Designing a nanobody against an iron-only hydrogenase system regulator

How does a binder cover a greasy surface without stranding the polar groups around it? That is the problem posed by this site on an iron-only hydrogenase system regulator from Bacillota. Its strands carry leucine, isoleucine and methionine alongside lysine and glutamate, with histidines in nearby loops. Hiding hydrocarbon from water is generally favorable, but burying a charge or a backbone amide without a partner has a cost.

The target sequence, which may be one domain of the protein, is: MAETVIMGIKIGHREEDALKVQKLLTEHGCIIKTRLGLHAAPEVANACSSIGLVLLEFFEDKADEIKKLEDELGKIESVSVSKMSL

The starting nanobody (VHH) is: EVQLVESGGRLVRTGGSLRLSCAASGFTSRIGAMGWFRQAPGKEREVVAAIILSTGATWHADFVKGRFTISRDNAKNTVYLQMNSLKPEDTAVYYCAADVPSPSGGPDSYQYWGQGTQVTVSS

Nothing here is measured in a lab: structures and binding outcomes alike are computed. Numbering runs sequentially along each chain and follows no antibody scheme. Every replacement is in the binder, whose three recognition loops are CDR1, CDR2 and CDR3. Each variant is built from and compared with the baseline, the best design so far.

1. Does I52L/A57V improve recognition of the target? In CDR2, I52 rests against target I6, L36 and L55, and the binder's A57 also meets target I6. No, predicted recognition worsens, and the variant has no reliable pose. Both replacements stay hydrophobic, so shape or bulk may be the trouble, though neither can be singled out.

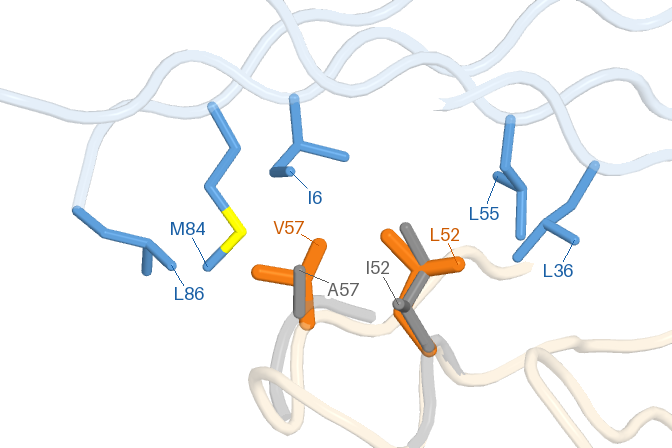
I52L/A57V beside target I6, L36 and L55, with old side chains in gray, new ones in orange and target residues in blue. These views use one predicted model apiece and draw its polar contacts as dashes; the discussion ignores those that don't recur across predictions.

2. Does I52Y/W59S improve or worsen binding? I52 sits on its hydrophobic patch, while framework W59 lies against target K10 and L53. It worsens predicted binding, leaving the binder's placement uncertain. Tyrosine may crowd the patch, and serine gives up tryptophan's broad surface, so either could be responsible.

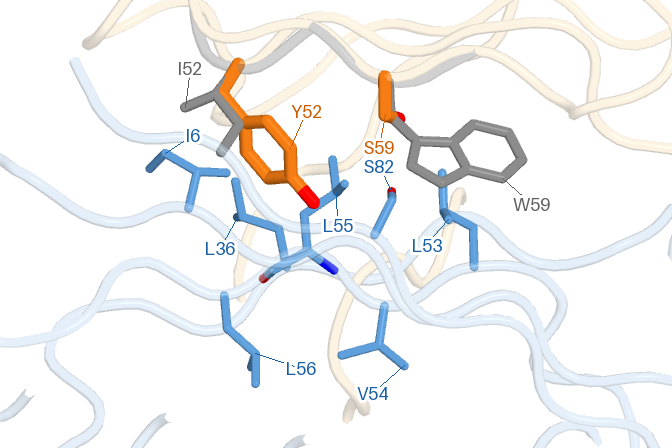
I52Y/W59S overlaid on the baseline pose, with target I6, L36, L53 and L55.

3. Does the I52W variant lose affinity? This time only the isoleucine touching target I6, L36 and L55 changes. Yes, predicted affinity falls, and no convincing complex emerges. A rigid indole probably fits these side chains less well than compact, branched isoleucine does. The starting design remains the baseline.

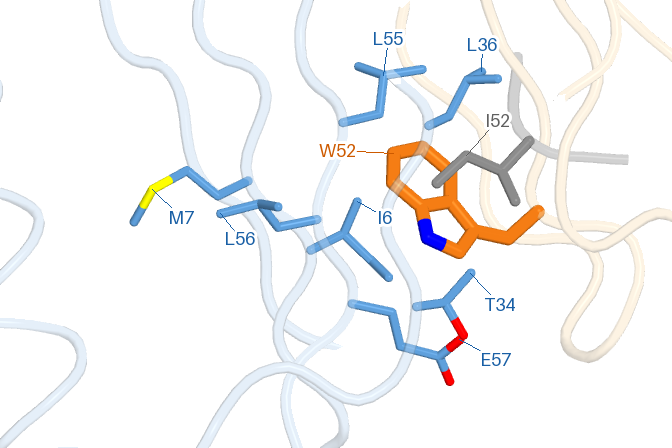
I52W with target I6, L36, L55 and E57.

4. Does T55L confer better recognition? T55, in CDR2, touches target L86. Yes, predicted recognition improves. The new leucine keeps that contact and also reaches target I6 and E57, suggesting that a longer, nonpolar side chain covers more of the strand surface. T55L joins the baseline.

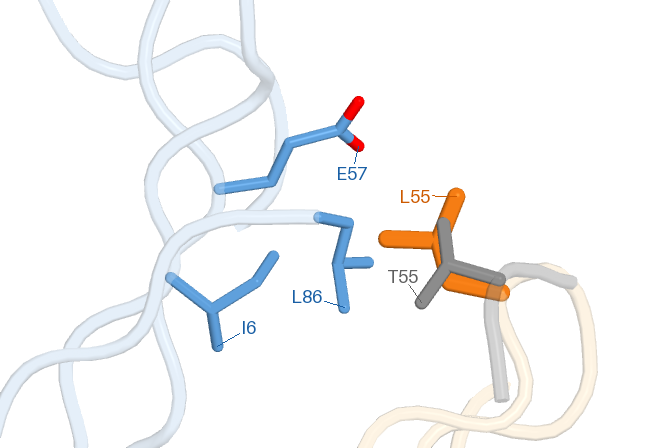
T55L with target I6, E57 and L86.

5. Does D99L help or hurt binding? In the baseline, D99 of CDR3 lies against target G37 and hydrogen-bonds to its backbone. It hurts predicted binding badly, and the pose becomes unreliable. Leucine's side chain cannot make that bond, which may help position CDR3 in this baseline.

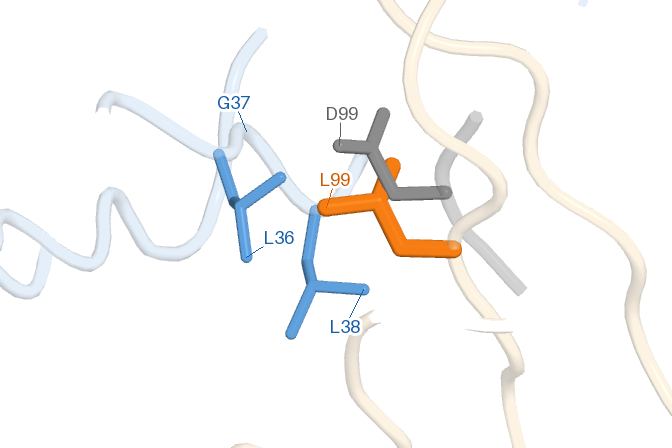
D99L with target L36, G37 and L38.

6. Does the D99K variant lose affinity? The aspartate bonded to target G37 gives way to a longer residue of opposite charge. Yes, predicted affinity drops sharply, with no dependable placement. Lysine's side chain donates hydrogen bonds where aspartate's accepts them, so it is probably a poor stand-in.

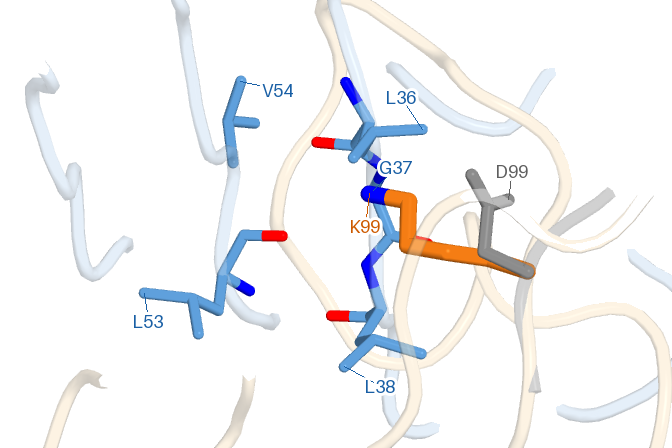
D99K overlaid on the baseline pose, with target L36, G37 and L38.

7. Does I52V/S109F improve recognition? I52 touches target I6, L36 and L55, whereas S109 in CDR3 has no consistent partner. No, modelled recognition worsens. The phenylalanine reaches target L36, G37 and H39, but the valine loses target I6 while keeping both leucines. The lost contact may outweigh the gains, or the ring may carry a cost of its own.

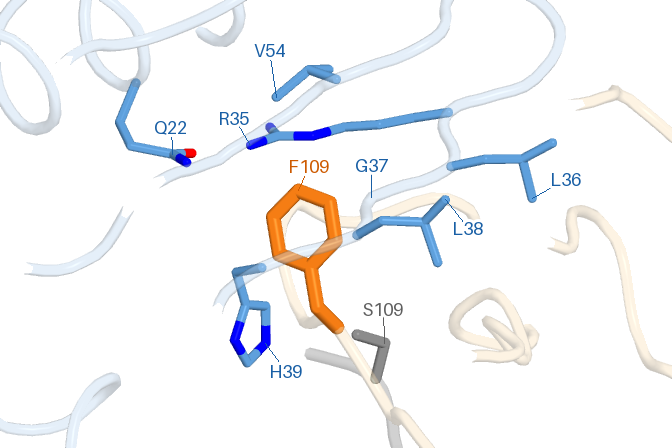
S109F with target L36, G37 and H39.

8. Is binding better or worse with A57D? The binder's A57 now nestles against target I6 and L86. It is predicted to be much worse, and the complex cannot be placed with confidence. The likely cost is stripping water from a carboxylate beside hydrocarbons that offer it no polar partner.

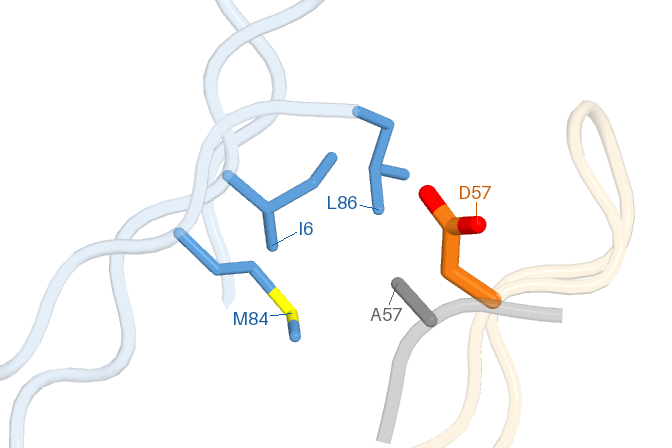
A57D with target I6, M84 and L86.

9. Does D99F cost the binder affinity? An aromatic ring replaces the aspartate that bonds to the backbone of target G37. Yes, the computed loss is large, and no clear pose remains. In this setting, extra hydrophobic bulk apparently fails to make up for the polar contact.

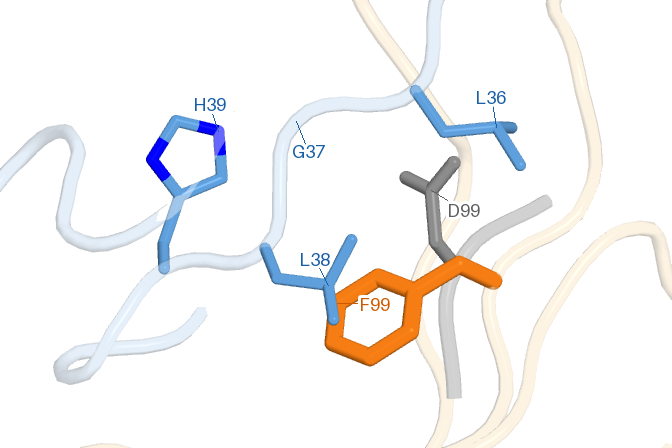
D99F with target L36, G37, L38 and H39.

10. Does G32M/Q111V confer improved recognition? G32 in CDR1 only grazes target L36, while Q111 in CDR3 touches target L38 and H39 and hydrogen-bonds to the latter's backbone. No, predicted recognition is far poorer, with no trustworthy pose. Valine cannot supply glutamine's polar tip, and methionine may crowd CDR1, but the two effects cannot be separated.

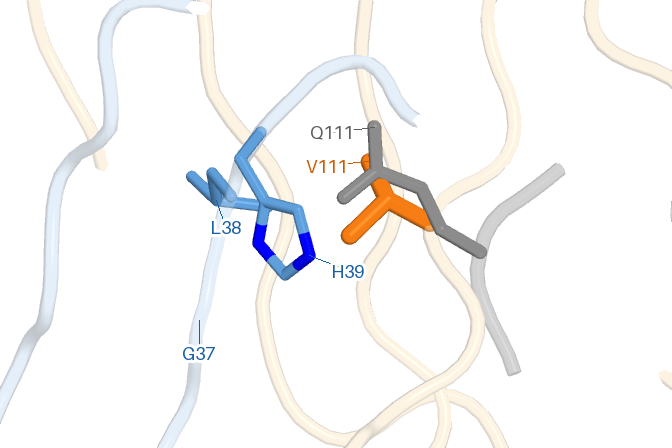
Q111V with target G37, L38 and H39.

11. Does A98Y/Q111S strengthen or weaken binding? A98 in CDR3 brushes target L38, and the binder's Q111 engages target L38 and H39. It greatly weakens predicted binding, and the binder's position is unresolved. Serine may be too short to do glutamine's job, or tyrosine too large for alanine's space.

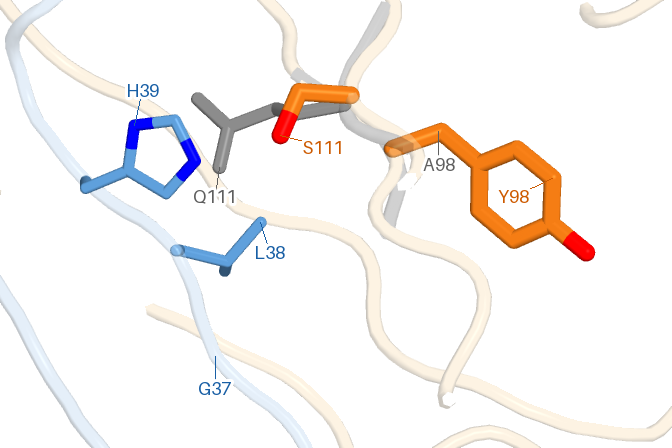
A98Y/Q111S overlaid on the baseline pose, with target G37, L38 and H39.

12. Does the D99G variant lose affinity? This removes the side chain facing target G37 altogether. Yes, predicted affinity falls steeply, and no credible arrangement appears. Glycine offers no packing in exchange for the aspartate's contact, and it may also loosen CDR3.

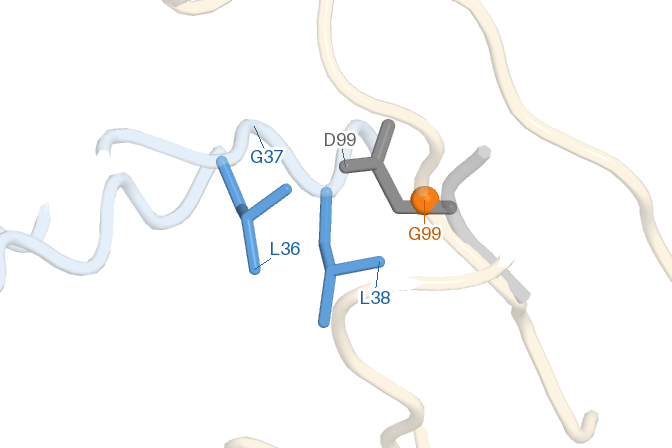
D99G with target L36, G37 and L38.

13. Does W59G/P107W improve recognition? W59 covers target K10 and L53, while P107 in CDR3 only skims target R35. No, computed recognition is much worse, and the pose is uncertain. Losing the framework tryptophan's surface is a plausible cause, although a bulky ring in CDR3 could also interfere. The baseline still carries only T55L.

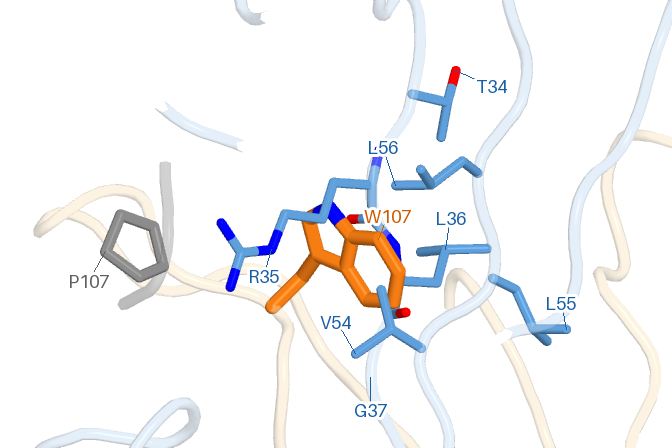
P107W overlaid on the baseline pose, with target T34, R35 and L36.

14. Does S54R/P103R improve or worsen binding? Neither S54 in CDR2 nor P103 in CDR3 makes lasting contact with the target. It improves predicted binding. R54 forms a salt bridge with target E57, despite lying near the positive charge of target K33, while the binder's R103 finds no regular partner. The salt bridge is the visible candidate, but neither replacement is tested alone. Both join the baseline.

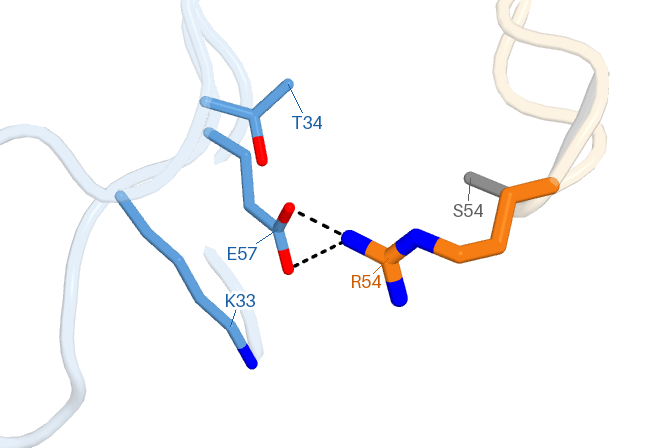
S54R with target K33, T34 and E57.

15. Does the W59I/D99L variant give up affinity? W59 now touches target K10, L53 and L55, and the binder's D99 still bonds to target G37. Yes, the predicted loss is severe, with no reliable complex to inspect. Removing a broad aromatic contact and a hydrogen bond together may be too much, though their shares are unknown.

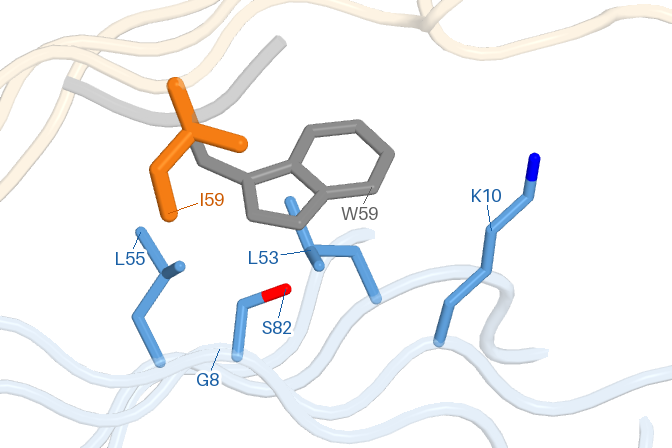
W59I with target G8, K10, L53 and L55.

16. Does G35I/G105D confer better recognition? G35 in CDR1 just reaches target L38, and G105 in CDR3 has no stable contact. No, predicted recognition deteriorates sharply. The isoleucine presses against target L38, while the new aspartate stays unengaged. Elsewhere, binder D99 gains contact with target L38 but loses its bond to target G37, whose backbone now bonds to binder Q111. Binder A33 and F37 lose target L36 and L38, respectively. Filling the space at position 35 may disturb its neighbors, though G105D could contribute.

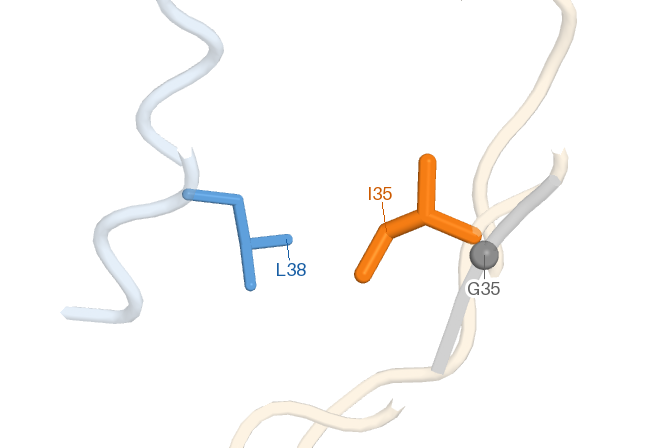
G35I with target L38.

17. Does D99L/P107N help or hurt binding? D99 holds its hydrogen bond to target G37, while binder P107 has no persistent contact in this baseline. It helps predicted binding, and both replacements are carried forward. L99 trades the bond for packing across target L36, G37 and L38, and the asparagine has no steady partner. Framework R45 gains target P42, while binder A33 loses target L36. Since D99L fares badly in variants 5 and 15, context evidently matters. Replacing the proline may let CDR3 seat the leucine, but this design also differs from variant 5 by two arginines and from variant 15 by keeping W59.

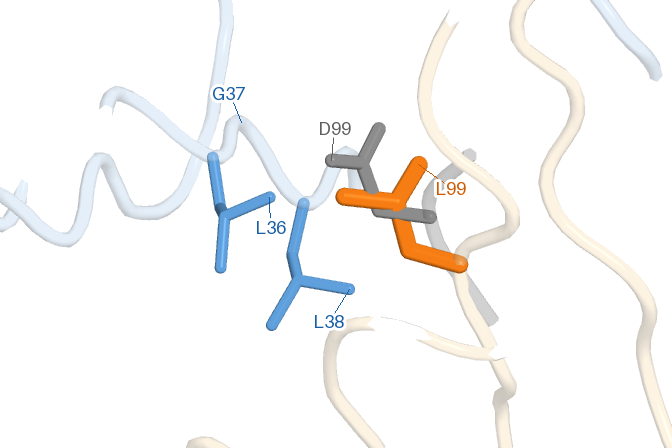
D99L beside target L36, G37 and L38.

18. Does the L55T/L99H variant lose affinity? Binder L55 touches target E57 and L86, and binder L99 spans target L36, G37 and L38. Yes, predicted affinity is far lower. Threonine only grazes the leucine's former partners. Histidine keeps position 99's contacts and restores a backbone hydrogen bond to target G37. Binder A33 regains target L36, and binder R45 loses target P42. Poorer packing at position 55 would agree with variant 4, though burying histidine may also cost something. The restored bond does not rescue the pair.

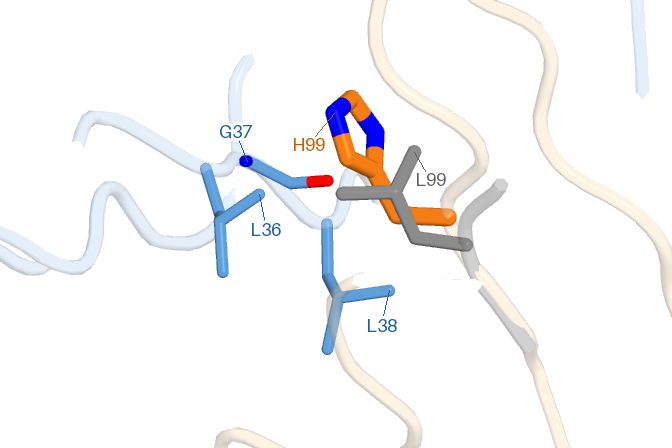
L99H with target L36, G37 and L38.

19. Does A57I/T58F improve recognition? In CDR2, A57 meets target I6 and L86, while its neighbor T58 lightly touches target M84. No, predicted recognition is much worse. Isoleucine keeps alanine's partners and adds target M84, which the phenylalanine only brushes. Meanwhile, binder I52, L55 and R45 lose target I6, L86 and P42, respectively. The added bulk probably displaces useful neighbors, and the baseline stands.

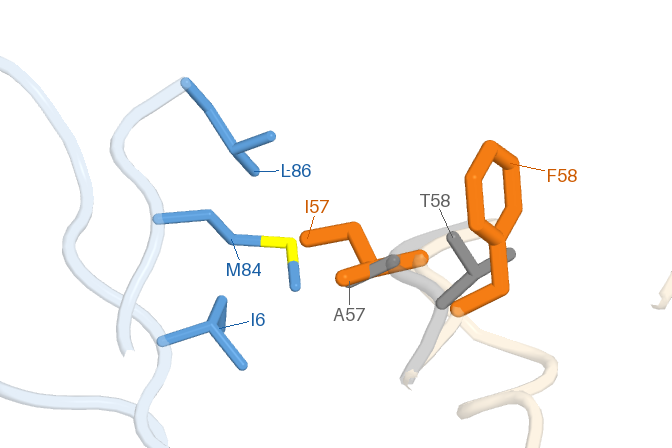
A57I/T58F with target I6, M84 and L86.

The best design overall is variant 17, which carries S54R/T55L/D99L/P103R/P107N. It is predicted to bind far better than the starting nanobody, although confidence in its modelled interface is only moderate.

Its sequence is: EVQLVESGGRLVRTGGSLRLSCAASGFTSRIGAMGWFRQAPGKEREVVAAIILRLGATWHADFVKGRFTISRDNAKNTVYLQMNSLKPEDTAVYYCAALVPSRSGGNDSYQYWGQGTQVTVSS

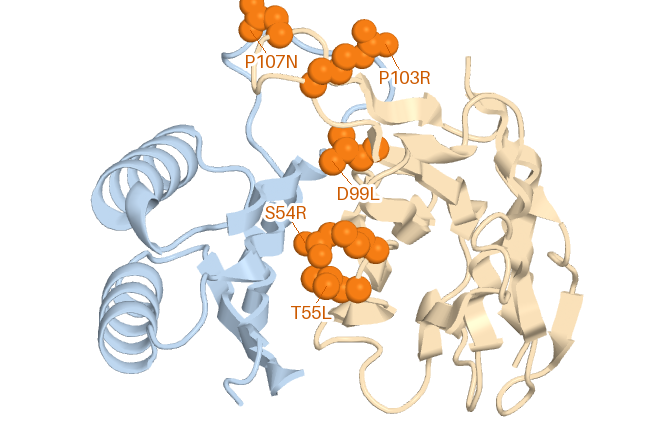
The whole final complex, with the target in pale blue, the binder in pale orange and side chains that differ from the start as orange spheres.

So what does this target want from a binder? The predictions favor closely fitted hydrophobic side chains over its strands. In CDR2, that means isoleucine at 52 against target I6, L36 and L55, leucine at 55 against target E57 and L86, and a small alanine at 57. The leucine is the only gain isolated by a single replacement. Arginine at 54 supplies a charged partner for target E57 and is favored together with P103R.

In CDR3, the predictions favor keeping glutamine at 111 for its bond to the backbone of target H39, along with the framework's broad W59 over target G8, K10, L53 and L55, though both are replaced only in pairs. Position 99 depends on its surroundings: aspartate is preferred in the earlier baselines, and leucine succeeds alongside P107N with both arginines present. Framework F37 and W113 lay aromatic rings along the target loop from H39 to P42. Binder E44, R45, V47 and P101 also make contact, but none of these supporting positions is varied.

The predictions argue against reshaping position 52, putting charge at 57, enlarging 57 and 58 together, or shrinking 59 and 111. Variants that add bulk at 32, 35 or 98 also fare poorly, as do lysine, phenylalanine and glycine at 99. On this surface, a new contact appears to be worth little if it pushes well-placed neighbors off the target.